The target was the endoribonuclease YbeY from Actinomycetota.

Target sequence: MAKSNNTLNVVFVDEQKEPSTELTVRNEEIVGLATAVLDEEGLSDRLIEVNIYFVDEESIANLNAQHMDQIGPTDVLAFPLDDPKKSDNHDEFLLLGDVVICPKVADRQATNHSYEAEISLLLIHGILHLLGYDHAKEDERLIMEKRQQDILQEYGLDKK

Starting minibinder: MERAEVRIEEEYILVRFPESDIEVIMYPDGEVEILSEDGVVKEFLSKAYFYLLRPLRDEDKIRRVARSLLRRAGVRLR

Predicted starting complex, target first:
Amino acid sequence: MAKSNNTLNVVFVDEQKEPSTELTVRNEEIVGLATAVLDEEGLSDRLIEVNIYFVDEESIANLNAQHMDQIGPTDVLAFPLDDPKKSDNHDEFLLLGDVVICPKVADRQATNHSYEAEISLLLIHGILHLLGYDHAKEDERLIMEKRQQDILQEYGLDKK
Amino acid sequence: MERAEVRIEEEYILVRFPESDIEVIMYPDGEVEILSEDGVVKEFLSKAYFYLLRPLRDEDKIRRVARSLLRRAGVRLR
Repeated sequence: MAKSNNTLNVVFVDEQKEPSTELTVRNEEIVGLATAVLDEEGLSDRLIEVNIYFVDEESIANLNAQHMDQIGPTDVLAFPLDDPKKSDNHDEFLLLGDVVICPKVADRQATNHSYEAEISLLLIHGILHLLGYDHAKEDERLIMEKRQQDILQEYGLDKK
Repeated sequence: MERAEVRIEEEYILVRFPESDIEVIMYPDGEVEILSEDGVVKEFLSKAYFYLLRPLRDEDKIRRVARSLLRRAGVRLR
């Protein structure tokens, strides 16, 4: 399948009030990785938009409480909207949903690999959740983790 | 493509398609109402979409969400 920038629209927005100049990631790296995930999942010929947000701890804690009934900040949340598996019309525009990442939490959790690797893992994790993978089920969690490793390896992001 | 008017309020987000006489209203509890000449159609979003969409005030994204909801409901724009 030919790669087409006209079908996949990955939007990255940094909404942090006080982003760290030392914990930066380039817009094109986020967009490129998200596009690669969608391509690996067979969606590169679909008219799909996905939105990626970086937010601070307070913002993601509020979303976590409202959406997940959990207290405190977390590293990533996913908010699905359209389901590509429920649409056979490939000319139909789909808004896949949003992935919301808190870089400050990600930095604290990056113990055995770089901050950039942690952000990449969370982004892949979030997009797979938008696509219907459910890590709460053990067998689906194992499949999801394997998929994450395969994508990271293809992009050379699994090296230490 | 019909340009929709977006109104962002404390208790709702309203998207109005004036040429089609269609309104899409999104509420904090995830309820969505689609109002047209043919009546009211109910749809649903995750609660988080209201809390994500409202503070960003990204009207173009809000229009795209409204169009997705119309498509899901089978409601056609003029």

All structures and binding effects described here came from computational prediction, not from experiments.

The first step put lysine in place of binder Arg71 and glutamine in place of Arg72. On the target, Arg71 formed salt bridges with Asp82 and Glu92 and hydrogen-bonded to the Phe93 backbone, while Arg72 bonded to the Leu81 backbone. Predicted binding was essentially unchanged, and the starting design remained the baseline. The replacements kept these polar links, which probably explains the tolerance.

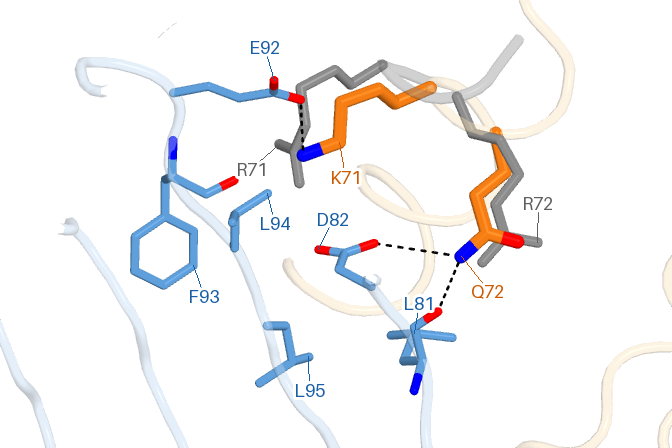
Lysine and glutamine (orange) in place of binder Arg71 and Arg72 (gray), near target Leu81, Asp82, Glu92 and Phe93 (blue). Throughout, dashed lines are the polar contacts of just the one model drawn; the discussion ignores those that don't recur across predictions.

Next came glutamate in place of Pro55, which sat in the binder's first helix without lasting target contact. Predicted affinity rose sharply, making this the baseline. Glu55 hydrogen-bonded to target Ser59 and lay against Leu63, and new hydrogen bonds reached target Asn51, Tyr53 and Asp98, though those to His67 and Phe79 disappeared. Longer reach and relief of proline's helical strain may both have helped.

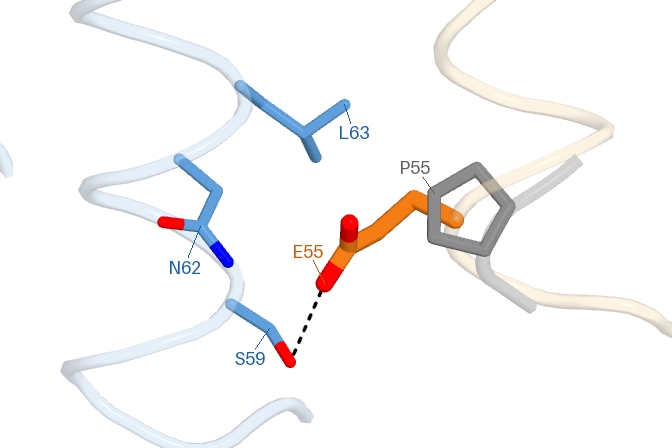
Glutamate in place of binder Pro55, near target Ser59, Asn62 and Leu63, with the old binder overlaid on the new pose.

One step combined leucine in place of both Tyr51 and Lys61 with lysine in place of Arg64. Binder Tyr51 grazed target Leu63 and Gln66; from the second helix, Lys61 paired with target Asp98 and Arg64 with Glu49, both also meeting Asn51. Predicted binding was far weaker, and the changes were dropped. No reliable complex emerged, possibly because Asp98 lost its charged partner, though no change was tested alone.

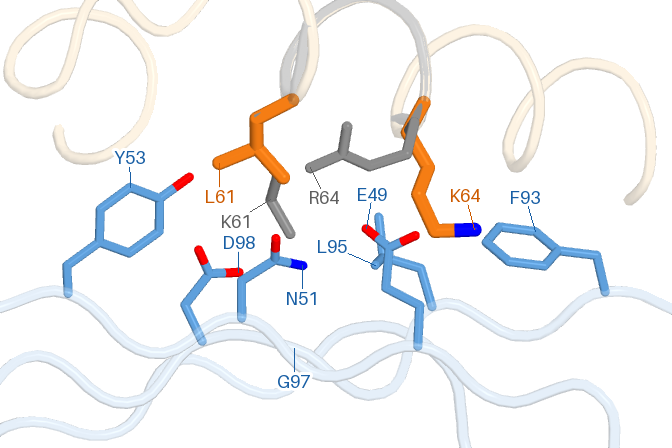
Leucine and lysine in place of binder Lys61 and Arg64, overlaid on the baseline pose near target Glu49, Asn51 and Asp98.

Glycine was then tried in place of both Asp58 and Arg71. Asp58, in a binder loop, hydrogen-bonded to target Tyr53 near the like-charged Glu15, while Arg71 rested against target Glu92 and Phe93. Predicted affinity fell, so the baseline stood. Neither glycine held a contact, and those losses or the added flexibility may have outweighed any relief of repulsion.

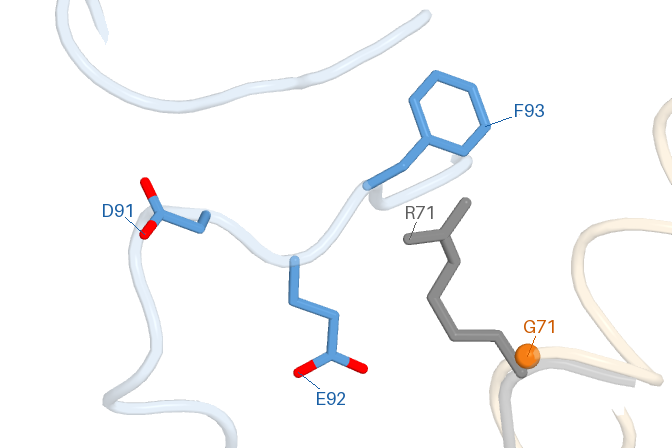
Glycine in place of binder Arg71, near target Asp91, Glu92 and Phe93.

Phenylalanine in place of Met26 altered a site in the binder's third strand with no steady hold on the target. It was predicted to be very harmful and was discarded. The binder's placement became uncertain. Contacts do not explain this, but the ring may have disturbed the fold.

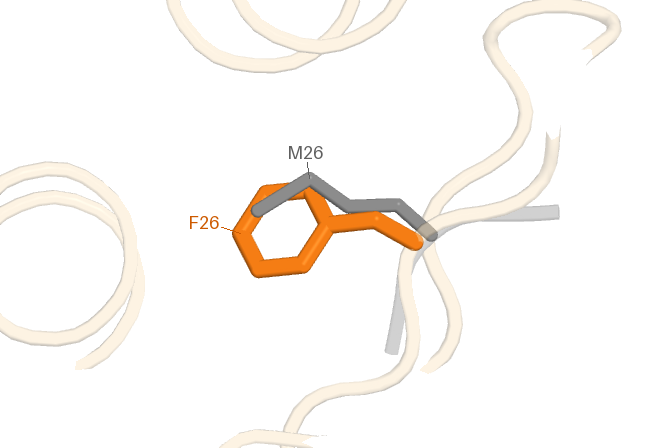
Phenylalanine in place of binder Met26, overlaid on the baseline pose.

Another step put isoleucine in place of Leu52, which nestled from the binder's first helix against target Leu63, Phe79 and Asp98. Predicted binding was greatly reduced, and leucine stayed. Isoleucine kept those partners and added target Val100, so lost contacts were not the explanation. Branching near the backbone may have suited this helical site poorly.

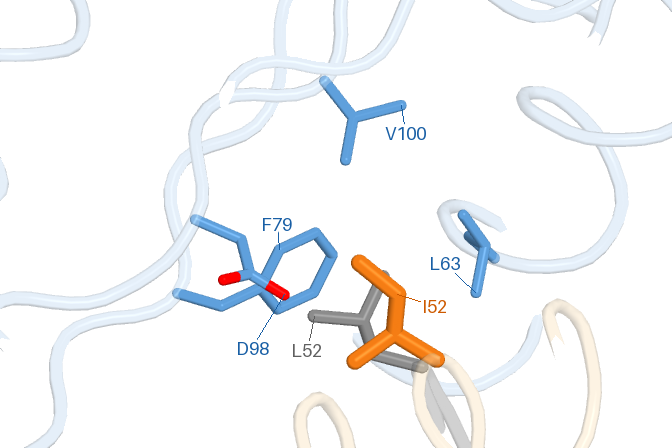
Isoleucine in place of binder Leu52, near target Leu63, Phe79, Asp98 and Val100.

Arginine in place of binder Glu55 came with leucine in place of Val65. Glu55 touched target Ser59 and Leu63, and Val65, on the second helix, touched target Leu81. Predicted affinity fell steeply, and neither change was kept. No dependable binding mode was found; charge reversal or added bulk could have been responsible.

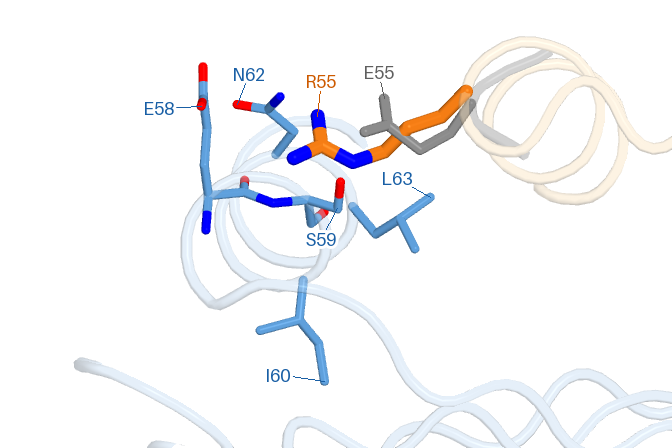
Arginine in place of binder Glu55, overlaid on the baseline pose near target Glu58, Ser59 and Leu63.

Valine went in place of Ala48, a first-helix binder residue lying against target His67 and Phe79. Predicted binding was much weaker, so alanine remained. The complex could not be modelled confidently, suggesting too little room for a branched side chain.

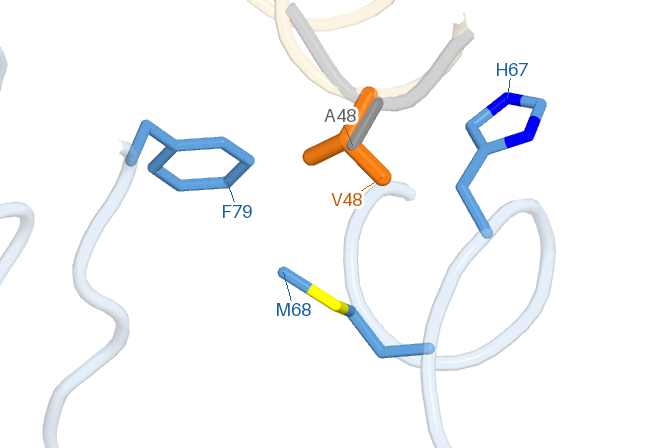
Valine in place of binder Ala48, overlaid on the baseline pose near target His67, Met68 and Phe79.

The next step put serine in place of binder Ala4, tyrosine in place of Arg16 and methionine in place of Glu55. Only Glu55 had steady target contacts, with Ser59 and Leu63. Predicted binding was improved, and all three entered the baseline. Met55 touched Ser59 without a hydrogen bond, while Ser4 and Tyr16 stayed off the interface. The first helix gained packing against target Gln66, Asp98 and Val100, which may have helped, but no single change could be credited.

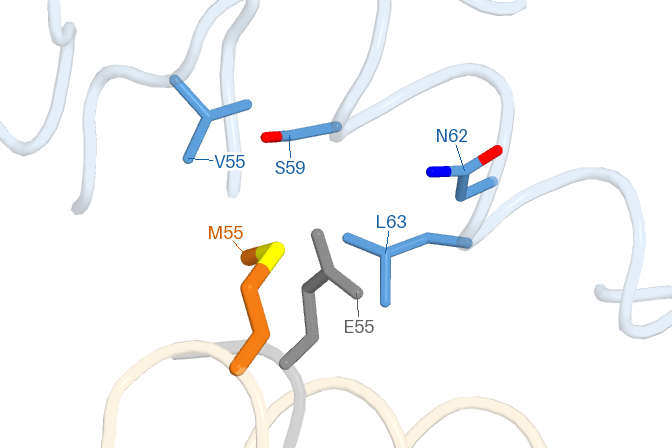
Methionine in place of binder Glu55, near target Ser59, Asn62 and Leu63.

Glutamate in place of binder Leu45 was paired with isoleucine in place of Leu52. Leu45, in a loop, brushed target Leu81, while Leu52 met target Leu63, Phe79, Asp98 and Val100. The pair was predicted to be very harmful and was dropped. Glu45 only skimmed target Pro80 and Leu81, and Ile52 lost Asp98 and Val100. Given its earlier result, isoleucine may have been enough to cause the decline.

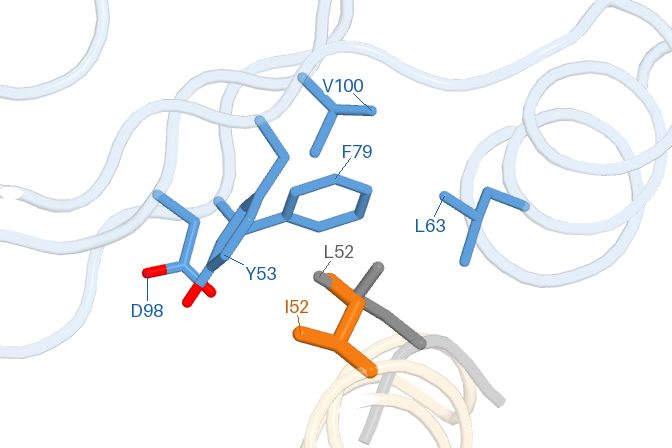
Isoleucine in place of binder Leu52, near target Tyr53, Leu63, Phe79, Asp98 and Val100.

Then came glutamate in place of binder Met55, which touched target Ser59, and tyrosine in place of second-helix Ser68, which hydrogen-bonded to target Asp82. Predicted affinity rose, giving a new baseline. The binder shifted, with Glu55 bonding to target Ser59 and Asn62 and touching Leu63. Tyr68 kept the Asp82 bond and lay against target Phe93 and Leu95. Covering that hydrophobic patch plausibly helped, although tyrosine was not tested alone.

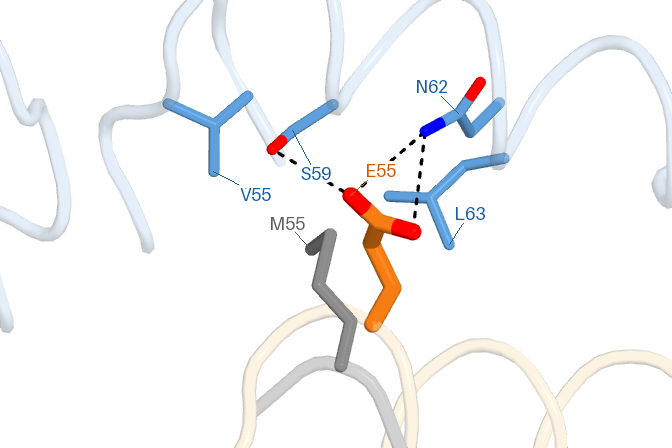
Glutamate in place of binder Met55, near target Ser59, Asn62 and Leu63.

Leucine in place of binder Tyr51 accompanied phenylalanine in place of Arg64. Tyr51 leaned on target Gln66, while Arg64 made a salt bridge with target Glu49 and a hydrogen bond with Asn51. Predicted binding was reduced, and the baseline held. Leu51 still reached Gln66, and Phe64 met target Glu49, Phe93 and Leu95, but this packing apparently could not replace the polar links.

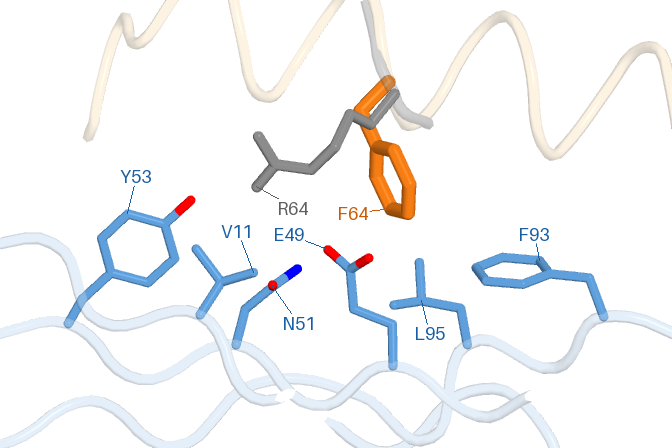
Phenylalanine in place of binder Arg64, near target Glu49, Asn51, Phe93 and Leu95.

The binder's second helix then received proline in place of Lys61, alanine in place of Arg64 and serine in place of Val65. On the target, Lys61 engaged Asn51, Tyr53 and Asp98, Arg64 held Glu49 and Asn51, and Val65 grazed Leu95. Predicted affinity fell sharply, and none was retained. No trustworthy arrangement emerged, probably because the changes removed salt bridges and put proline into a helix.

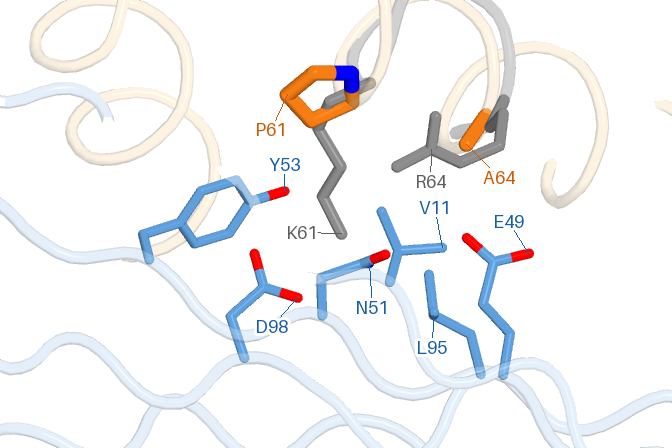
Proline and alanine in place of binder Lys61 and Arg64, overlaid on the baseline pose near target Glu49, Asn51 and Asp98.

Lysine was tried in place of Leu56, a first-helix binder residue resting on target Tyr53. Predicted binding was far weaker, so leucine stayed. Lys56 kept Tyr53 and gained a salt bridge with target Glu15, but binder Glu55 lost its hold on target Asn62. The new ion pair may not have repaid that disturbance and the cost of partly burying a charge.

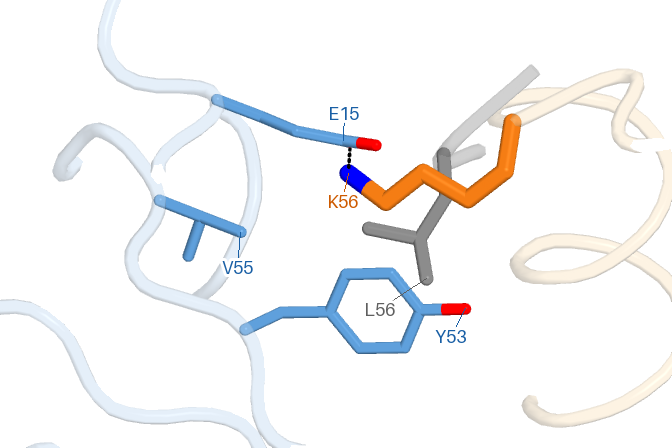
Lysine in place of binder Leu56, near target Glu15, Tyr53 and Val55.

Histidine in place of binder Leu56 was combined with tyrosine in place of Asp58. Both old residues touched target Tyr53, with Asp58 hydrogen-bonding to it near target Glu15. Predicted binding was greatly reduced, and both changes were discarded. His56 met Glu15 instead, while Tyr58 bonded to Glu15 and touched target Val13 and Tyr53. The binder shifted, loosening its Glu55 and Leu45 contacts, which may have outweighed those gains.

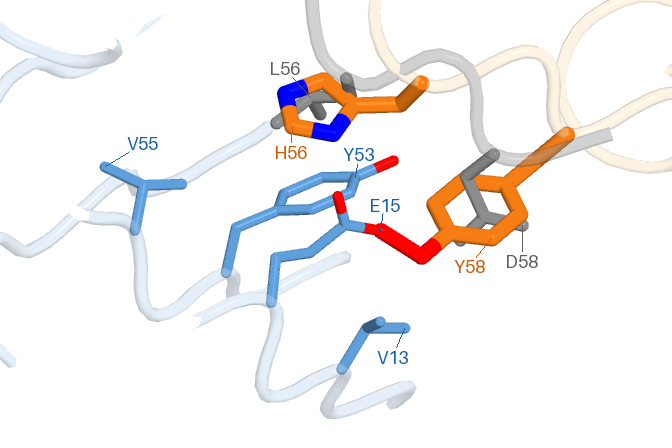
Histidine and tyrosine in place of binder Leu56 and Asp58, near target Val13, Glu15 and Tyr53.

Another step put aspartate in place of binder Tyr49, isoleucine in place of Tyr68 and leucine in place of Arg71. First-helix Tyr49 lay against target Phe79 and Leu81 and hydrogen-bonded to Asp98; Tyr68 covered target Asp82, Phe93 and Leu95; Arg71 touched Phe93. The set was predicted to be very harmful and was dropped. The binder had no convincing placement. Losing both rings and bringing an acid near Asp98 were plausible but inseparable causes.

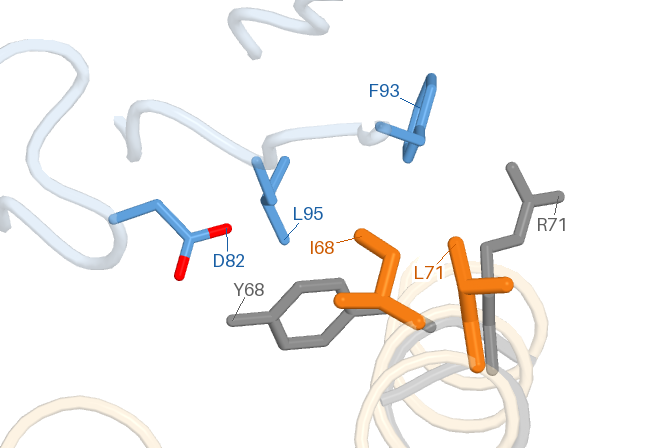
Isoleucine and leucine in place of binder Tyr68 and Arg71, near target Asp82, Phe93 and Leu95.

The best design came from the eleventh step and differed from the start by Ser4, Tyr16, Glu55 and Tyr68. Its predicted binding was far stronger, with a confidently modelled interface.

Final sequence: MERSEVRIEEEYILVYFPESDIEVIMYPDGEVEILSEDGVVKEFLSKAYFYLLRELRDEDKIRRVARYLLRRAGVRLR

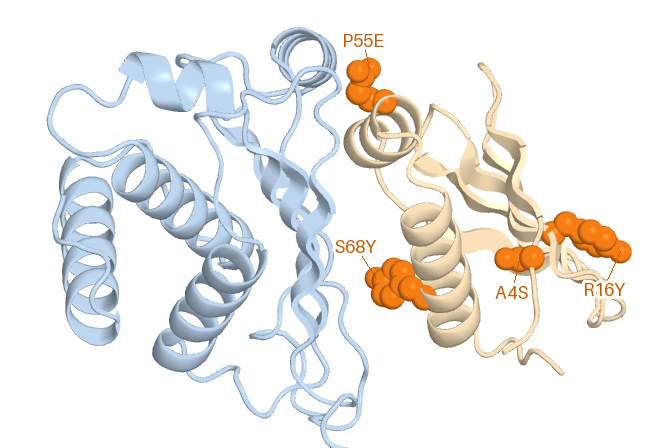
The final complex, with the target pale blue, the binder pale orange and side chains that differ from the start as orange spheres.

Overall, the predictions favored a first helix with small Ala48, aromatic Tyr49 and Leu52 around target Phe79, and Leu56 against target Tyr53. Binder position 55 did well reaching target Ser59, with glutamate or, alongside other changes, methionine. In the following loop and helix, they favored Asp58 bonding to target Tyr53, positive Lys61 and Arg64 facing target Asp98 and Glu49, and Tyr68 spanning target Asp82, Phe93 and Leu95.

They disfavored valine at binder position 48, isoleucine at 52, lysine at 56 and phenylalanine at 26, away from the interface. Removing the charges at 61 and 64 also looked costly, though it was tested only alongside other changes. Extra contacts alone did not ensure stronger predicted binding.